Tuning a nanobody against a Flectobacillus DUF3137 protein

The starting design is a 114-residue nanobody that lies across strands and loops of its target, a DUF3137 domain-containing protein from Flectobacillus.

Target sequence: MFLLDDSAHYTNHKDVWPDYQKALKATIISQSRFLDDTVALERQHRNWKTRLEVDYRTLDKHNPPFTRMRCRYKTLDNFVFRIYEEGWLGIVGKVLGAQDLTIGNTKFDEKFIIKSNHHKIQDLLTNSSVKTSLLSISQQVNFQFRIVDNSGIFMDGLPDGVHELYMEMDGIILNFKTIKTMFELFIEVMDSLEKLGTAVDEKVEF

Starting design: QVQLVETGGGLVQPGGSLRLSCTASGFSVSNNIMTWYRQAPGKQRELVAVILDEFGDINYTDSVRGRFTISRDNTKNMVYLQMNSLKPEDTAVYYCNVYKRSSWGQGTQVTVSS

The predicted pose of the binder on its target:
Amino acid sequence: MFLLDDSAHYTNHKDVWPDYQKALKATIISQSRFLDDTVALERQHRNWKTRLEVDYRTLDKHNPPFTRMRCRYKTLDNFVFRIYEEGWLGIVGKVLGAQDLTIGNTKFDEKFIIKSNHHKIQDLLTNSSVKTSLLSISQQVNFQFRIVDNSGIFMDGLPDGVHELYMEMDGIILNFKTIKTMFELFIEVMDSLEKLGTAVDEKVEF
Amino acid sequence: QVQLVETGGGLVQPGGSLRLSCTASGFSVSNNIMTWYRQAPGKQRELVAVILDEFGDINYTDSVRGRFTISRDNTKNMVYLQMNSLKPEDTAVYYCNVYKRSSWGQGTQVTVSS
Repeated sequence: MFLLDDSAHYTNHKDVWPDYQKALKATIISQSRFLDDTVALERQHRNWKTRLEVDYRTLDKHNPPFTRMRCRYKTLDNFVFRIYEEGWLGIVGKVLGAQDLTIGNTKFDEKFIIKSNHHKIQDLLTNSSVKTSLLSISQQVNFQFRIVDNSGIFMDGLPDGVHELYMEMDGIILNFKTIKTMFELFIEVMDSLEKLGTAVDEKVEF
Repeated sequence: QVQLVETGGGLVQPGGSLRLSCTASGFSVSNNIMTWYRQAPGKQRELVAVILDEFGDINYTDSVRGRFTISRDNTKNMVYLQMNSLKPEDTAVYYCNVYKRSSWGQGTQVTVSS
């Protein structure tokens, strides 16, 4: 089932994108047949580009259509985090692995599992706008929100010195308010990452 | 290109143990969510275990919790499934997979029988 704007009047759900582009002051990234039913919408904030990608393909029942948002940045450190809802992928709070972090906000800590390698995550989540946006989005969809680093033995990820702010959820997200909140969240987090000494305000290409 | 090769299956008596291995190529297991699925004859493929990327959060389907352990070796780019206290109902072809990629290997047969 597709998630559409409450006032949607479109016969084809893909017809929202020109209107969303205008409303968000964003750019539709032209989709070739190579991407096979993927739509991308991009906004710039300072020198960072944030890209929303909606993948309409159904590859099999274990790999459903999905939506993601990405923003690449030149990094000055190794700070990473992952924030996800209890129950995502069947994962519950008592699992093996790194110990969960808390931030001292009962509603947020009960809703999300927080993992990080650095307590900068607590500074980041002191921003009430970031917490409110995450809680608001979680009322609509289950997601993961993380920094992707360039680790591993294959060069299948990011260029050296580049990390990626990343949000992903199952399904096709077409609710305008949710999309707007996701873009605003990325702006707030990227500004915070720069203030924390993690991100550099420089162009990084996709 | 993404490839996944499962090994380690075989015939074992009830109560026995097996260790399955998944060799990944074309991508880093450390950067991806890795899963084990199984498919018994006449049944749909079902999730058995999941391991998240960097922080190593894991989960299992209820029927294997406490008996199976998923793990990975990022330097060898491998994922494992240690299966203990095997039961006849664990008989299936076992597949590893990468979350959000439709790239399935041939699997490895596990048969638990007297």

Residues are numbered sequentially along each chain, not by an antibody scheme. The binder's first recognition loop, CDR1, runs beside the target loop from S151 to D156. In CDR2, binder D53 and D57 face the target's basic R82, R146 and K115, with binder F55 lying against target V80. In CDR3, binder Y99 and K100 reach the target's acidic E168 and D170, while framework residues Y37 and W104 rest on target H62.

All the structures and outcomes here come from computation, and none was measured in an experiment. Each mutant is made from, and compared with, the working design, meaning the best one so far.

How does R101K change binding to the target?

Result: It is predicted to leave binding as is. Binder R101, in CDR3, only grazes target N63, and the lysine keeps the positive charge without finding a lasting partner. There seems to be little at stake in the exchange, and the starting design remains the working design.

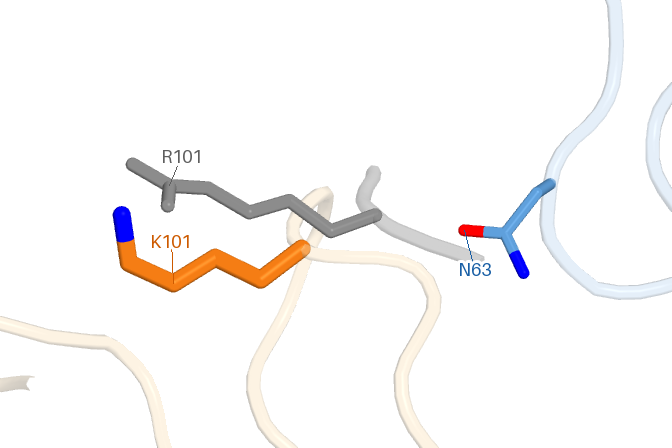
R101K beside target N63, with the old side chain in gray, the new one in orange and the target in blue. Only one of the repeated predictions is pictured each time, with dashes for its possible hydrogen bonds; a bond that most other predictions lack is treated as absent in the text.

Is G26W+N59S+K100Y harmful or helpful?

Result: Harmful, according to the prediction. Binder K100 forms a salt bridge with target D170. Tyrosine cannot, and in a shifted pose it lies against target W88 and Q144 and hydrogen bonds to the backbone from E168 to D170. Binder position 59 trades target I91 for V95, while W26 merely brushes target F154. Losing a positive charge beside an acidic patch is a plausible cause, though the replacements are not separated. None is kept.

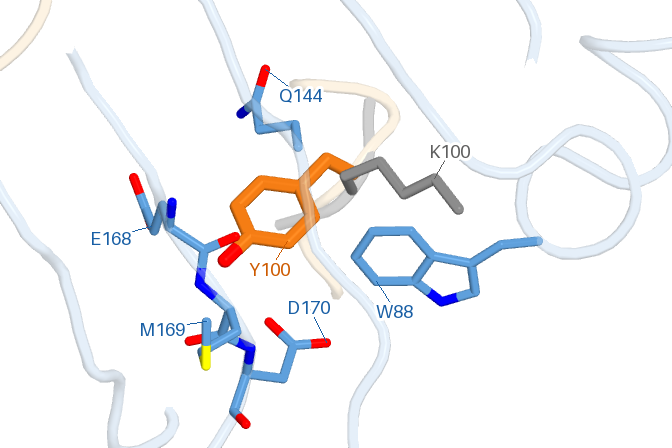
K100Y among target W88, Q144, E168, M169 and D170, with the old binder laid onto the new pose.

Is the S28D+S30T mutant predicted to strengthen or weaken binding?

Result: Neither; predicted binding stays about the same. In CDR1, D28 extends the serine's hydrogen bonding along the target backbone to M155 and D156, but brings its negative charge close to that of D156. These effects may cancel. Binder T30, like the serine before it, only skims target S151. Both serines stay.

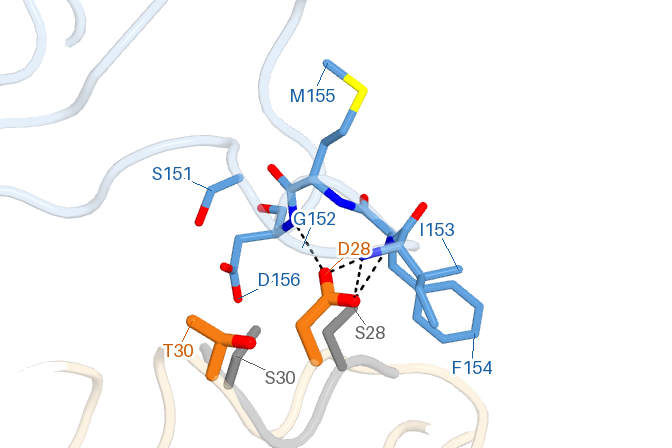
S28D+S30T along the target loop from S151 to D156.

How should F55W+K100A be ranked against the working design?

Result: Below it in predicted binding. Binder W55 covers much the same patch as the phenylalanine, apart from target R82. Binder A100, short and uncharged, gives up the salt bridge to target D170 and the close fit against F66 and E168. That looks like the greater loss, but the tryptophan may contribute, and the pair is dropped.

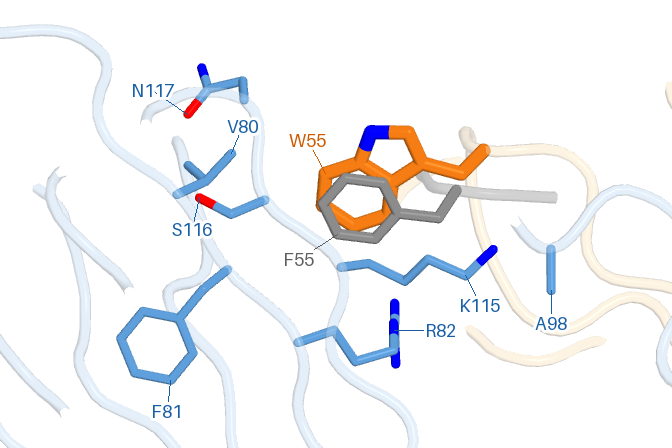
F55W with target V80, F81, R82, K115 and S116.

Does S28G raise binding?

Result: It doesn't; predicted binding is flat. Binder S28 sits against target G152 and hydrogen bonds to the backbone of I153 and F154, whereas glycine keeps only a faint touch on F154. Those bonds may be worth little more than the ones water would supply. The working design is unchanged.

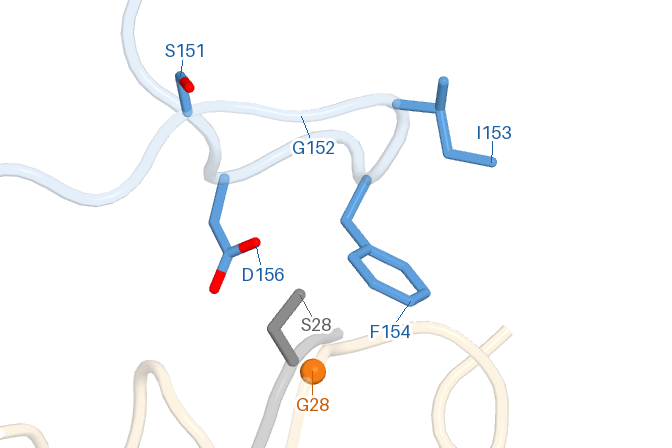
S28G beside target G152, I153, F154 and D156.

What does S28A do to binding?

Result: It leaves computed binding where it is. Alanine lacks the serine's hydroxyl and makes no stable contact with the target loop. With aspartate and glycine also tolerated, binder position 28 appears to carry little of the interface. The replacement is not adopted.

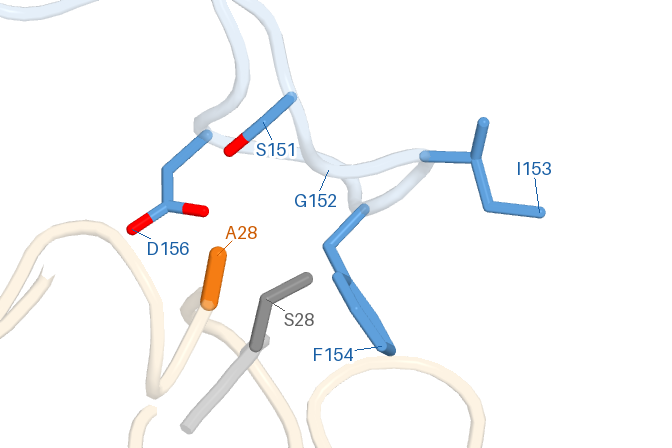
S28A beside target G152, I153, F154 and D156.

Does G26D help or harm?

Result: Neither, as modelled. Binder G26 lies at the start of CDR1, only just reaching target F154 and D156, and the aspartate likewise does no more than brush F154. A charge at the rim probably adds little without a partner, so G26 stays.

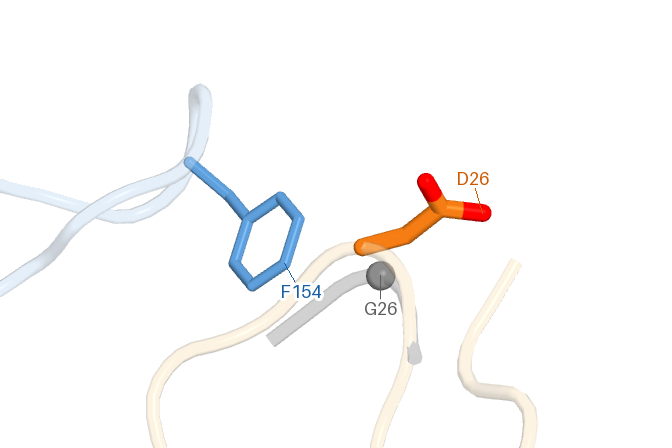
G26D near target F154.

Is S28G+D57N+V98N expected to strengthen or weaken binding?

Result: Neither; expected binding is about the same. Binder N57 still touches target K115, but loses the aspartate's salt bridge to it and the hydrogen bond to target Y84. Binder G28 hardly meets the target, and position 98 has no settled contact before or after. The pose shifts, breaking the salt bridges of binder D53 while bringing V50 and L52 onto target V92 and L96. New hydrophobic contact may offset the lost charge pairing. The mutant is set aside.

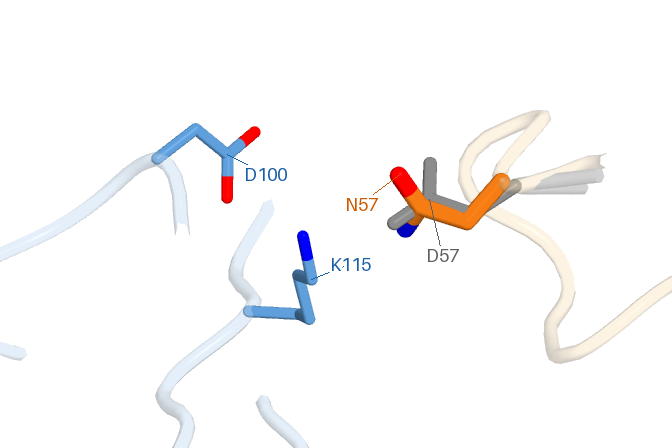
D57N with target D100 and K115, the old binder laid onto the new pose.

Where does F55N+K100R rank against the working design?

Result: Level with it in predicted binding. Binder R100 keeps the lysine's salt bridge to target D170 and also pairs with E168. The small, polar N55, however, leaves the target patch around V80, K115 and S116 that the phenyl ring covers. A gain and a loss could be balancing, and the pair is not carried forward.

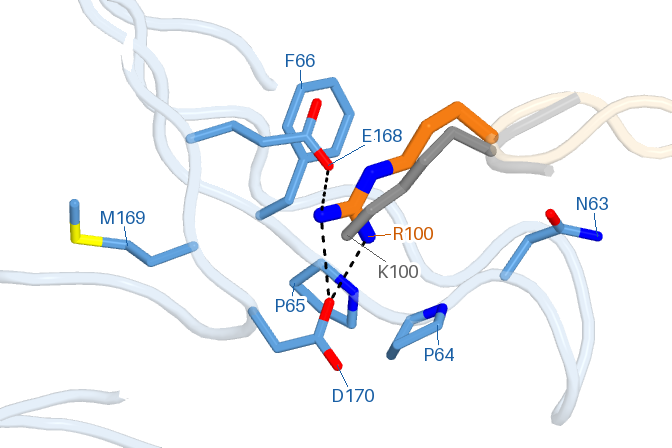
K100R with target N63, F66, E168 and D170.

Does K100R alone raise binding?

Result: It does, in the prediction. Like lysine, the arginine rests on target F66 and bonds through its backbone to N63, but its broad guanidinium group pairs with E168 as well as D170, which likely explains the gain. The previous mutant differs from this one only by F55N, so losing that ring evidently has a cost. K100R enters the working design.

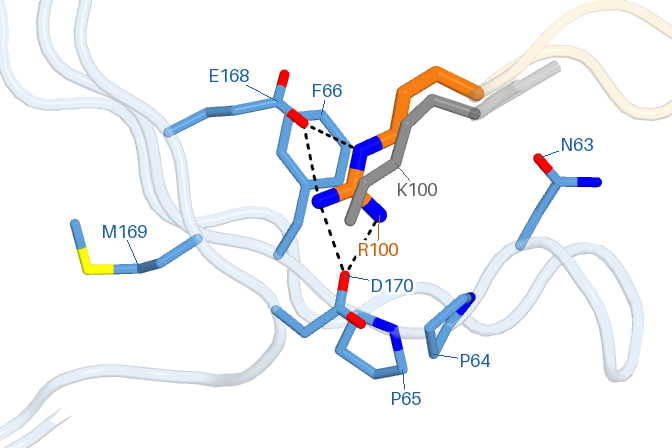
K100R facing target E168 and D170, with N63 and F66 alongside.

How does I58L affect binding?

Result: Modelled binding is essentially unchanged. In the working design, I58 of CDR2 makes only glancing contact with target V95, and leucine is similarly loose against V95 and L96. Rebranching a side chain so lightly engaged probably buries little new surface. I58 stays.

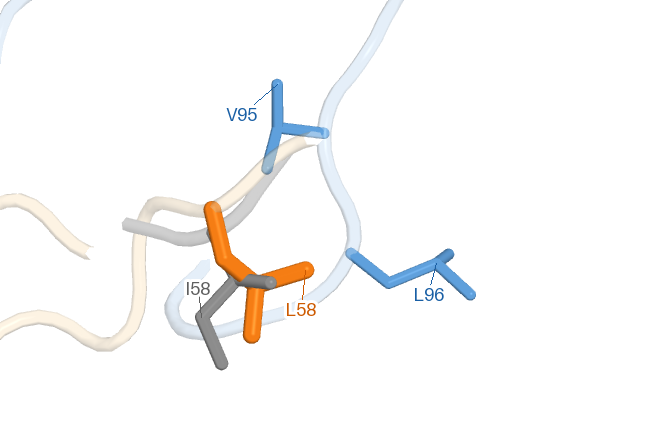
I58L near target V95 and L96.

Is F55L helpful or harmful?

Result: Harmful, the computation suggests. Binder L55 still reaches target V80, F81, K115 and S116, but no longer R82, and contacts gained elsewhere do not make up the difference. A broad, flat ring probably covers this surface better than a smaller side chain, which also fits the cost of asparagine here. F55 is retained.

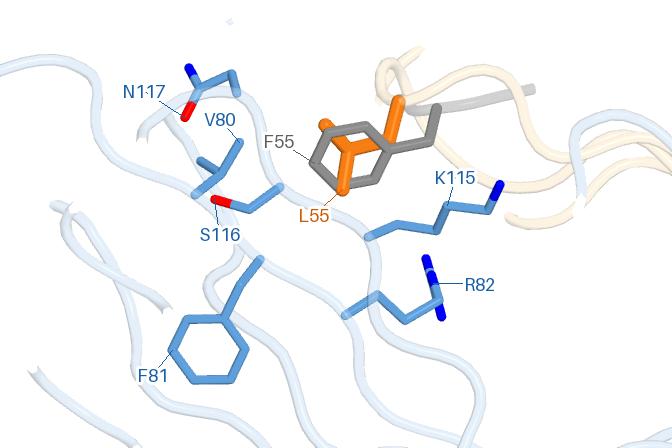
F55L against target V80, F81, R82, K115 and S116.

Is Y99W+R100Q predicted to strengthen or weaken binding?

Result: Predicted to weaken it. Binder W99 stays on target L89, adds P64 and moves its hydrogen bond from D170 to E168. Binder Q100 preserves the contacts with target N63 and F66 but, being neutral, forfeits the salt bridges to E168 and D170. The missing charge is the likelier cause, although the tryptophan is not tested alone. Neither is kept.

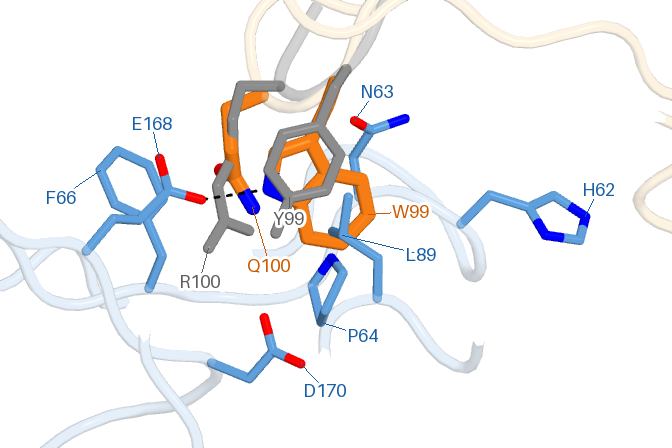
Y99W+R100Q among target N63, P64, F66, L89, E168 and D170.

How does G26V+R100V rank beside the working design?

Result: Lower in computed binding. Binder V26 remains on the fringe, near target F154. Binder V100 touches target N142, E168 and M169 but offers the acidic patch no countercharge. The pose also shifts, parting binder I33 from target L89 and binder Y37 from target H62. Since position 26 is so lightly involved, suspicion falls mainly on the loss of arginine. The mutant is discarded.

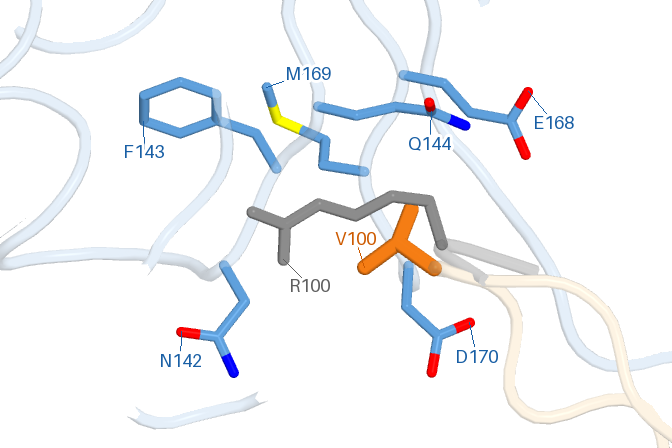
R100V with target N142, E168, M169 and D170, the old binder laid onto the new pose.

Does S30R+Y99H raise binding?

Result: It does, as modelled. Where binder S30 scarcely reaches the target loop, the long arginine forms a salt bridge with target D149 and a hydrogen bond with S151. Binder H99 keeps a ring on target L89 and hydrogen bonds to E168 instead of D170. The new charge pair is an appealing explanation, but either replacement could be responsible. Both join the working design.

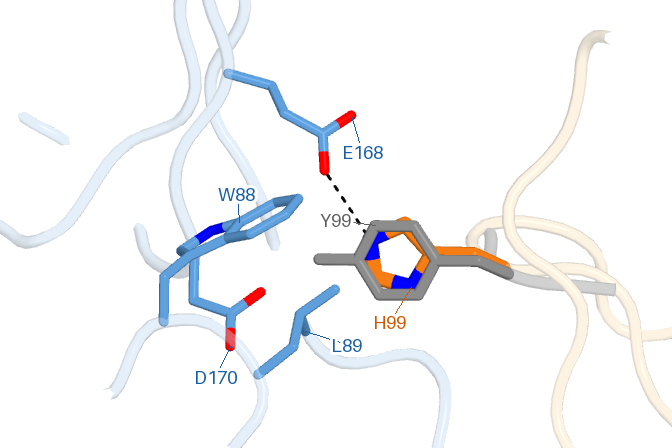
Y99H with target W88, L89, E168 and D170.

What effect does D57S+I58T have on binding?

Result: It is expected to leave binding as is. Binder S57 hydrogen bonds to target K115 in place of the aspartate's salt bridge, and lets go of Y84. Binder T58 makes a main-chain hydrogen bond with target L96, where the isoleucine has no firm contact. Nearby, binder D53 exchanges its salt bridges for a hydrogen bond to target Y84. The trades seem to even out, and the working design stands.

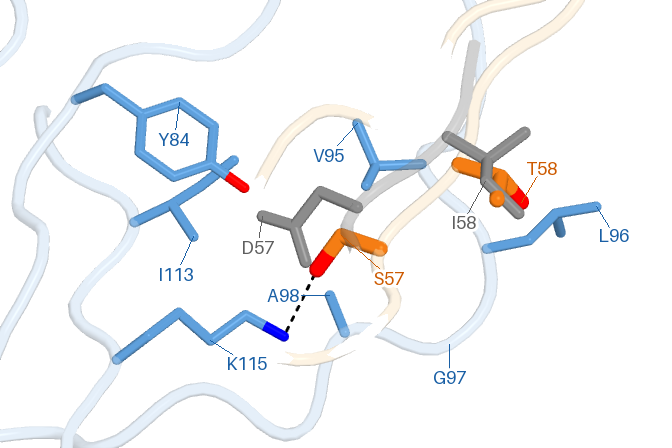
D57S+I58T with target Y84, V95, L96 and K115.

Is N31Q+D57S+S102N harmful or helpful?

Result: Helpful, by the prediction. In the working design, binder N31 only skims the target. Glutamine, a carbon longer, hydrogen bonds to target R146 and D149, while its backbone bonds to R82 and R146. Binder S57 gives up the salt bridge but hydrogen bonds to target Y84 and K115. Binder N102 loses the serine's hydrogen bonds to target L59 and D60 and settles against L59 and N63. Elsewhere, binder E54 pairs with target R82. The glutamine's reach may be what matters, but no mutant isolates it. All three are kept.

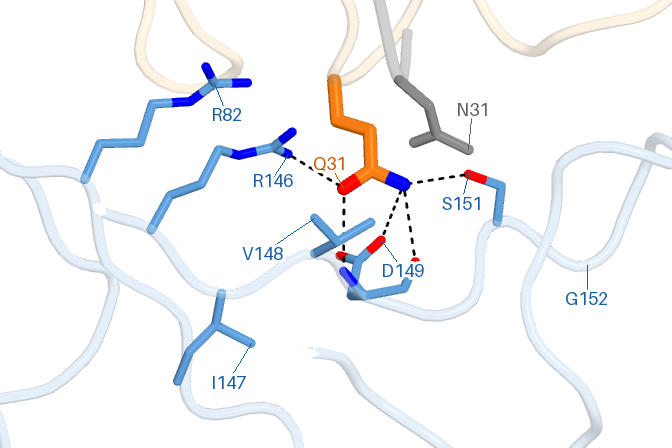
N31Q with target R82, R146, D149 and S151.

The best design overall carries S30R+N31Q+D57S+Y99H+K100R+S102N. It is predicted to bind far better than the start, and its interface is modelled with confidence.

Final design: QVQLVETGGGLVQPGGSLRLSCTASGFSVRQNIMTWYRQAPGKQRELVAVILDEFGSINYTDSVRGRFTISRDNTKNMVYLQMNSLKPEDTAVYYCNVHRRNSWGQGTQVTVSS

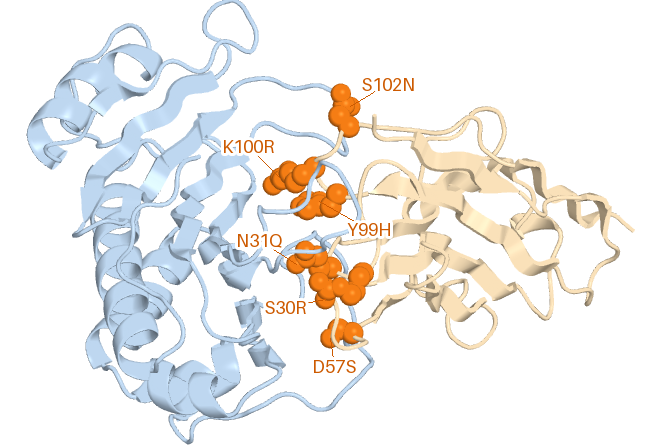
The whole final complex, with the target in pale blue, the binder in pale orange and the side chains that differ from the start as orange spheres.

For this target, the predictions most clearly favor arginine at binder position 100, facing target E168 and D170, and phenylalanine at binder position 55, covering target V80, K115 and S116. Single replacements support both choices. They also favor, though only in combinations, long polar side chains in CDR1, with R30 reaching target D149 and Q31 reaching target R146 and D149. These come with binder H99 bonding to target E168, S57 to target Y84 and K115, and N102 lying by target L59. Binder I33 and V50 on the target's hydrophobic W88, L89 and I91, and binder Y37 and W104 on target H62, are in place at both start and finish, but are never varied.

The predictions offer little reward for the changes tried at binder positions 26, 28, 58 and 101. They argue against shrinking F55 to leucine or asparagine, and against a neutral side chain at binder position 100: every mutant that removes that positive charge, each alongside other replacements, is predicted to bind less well.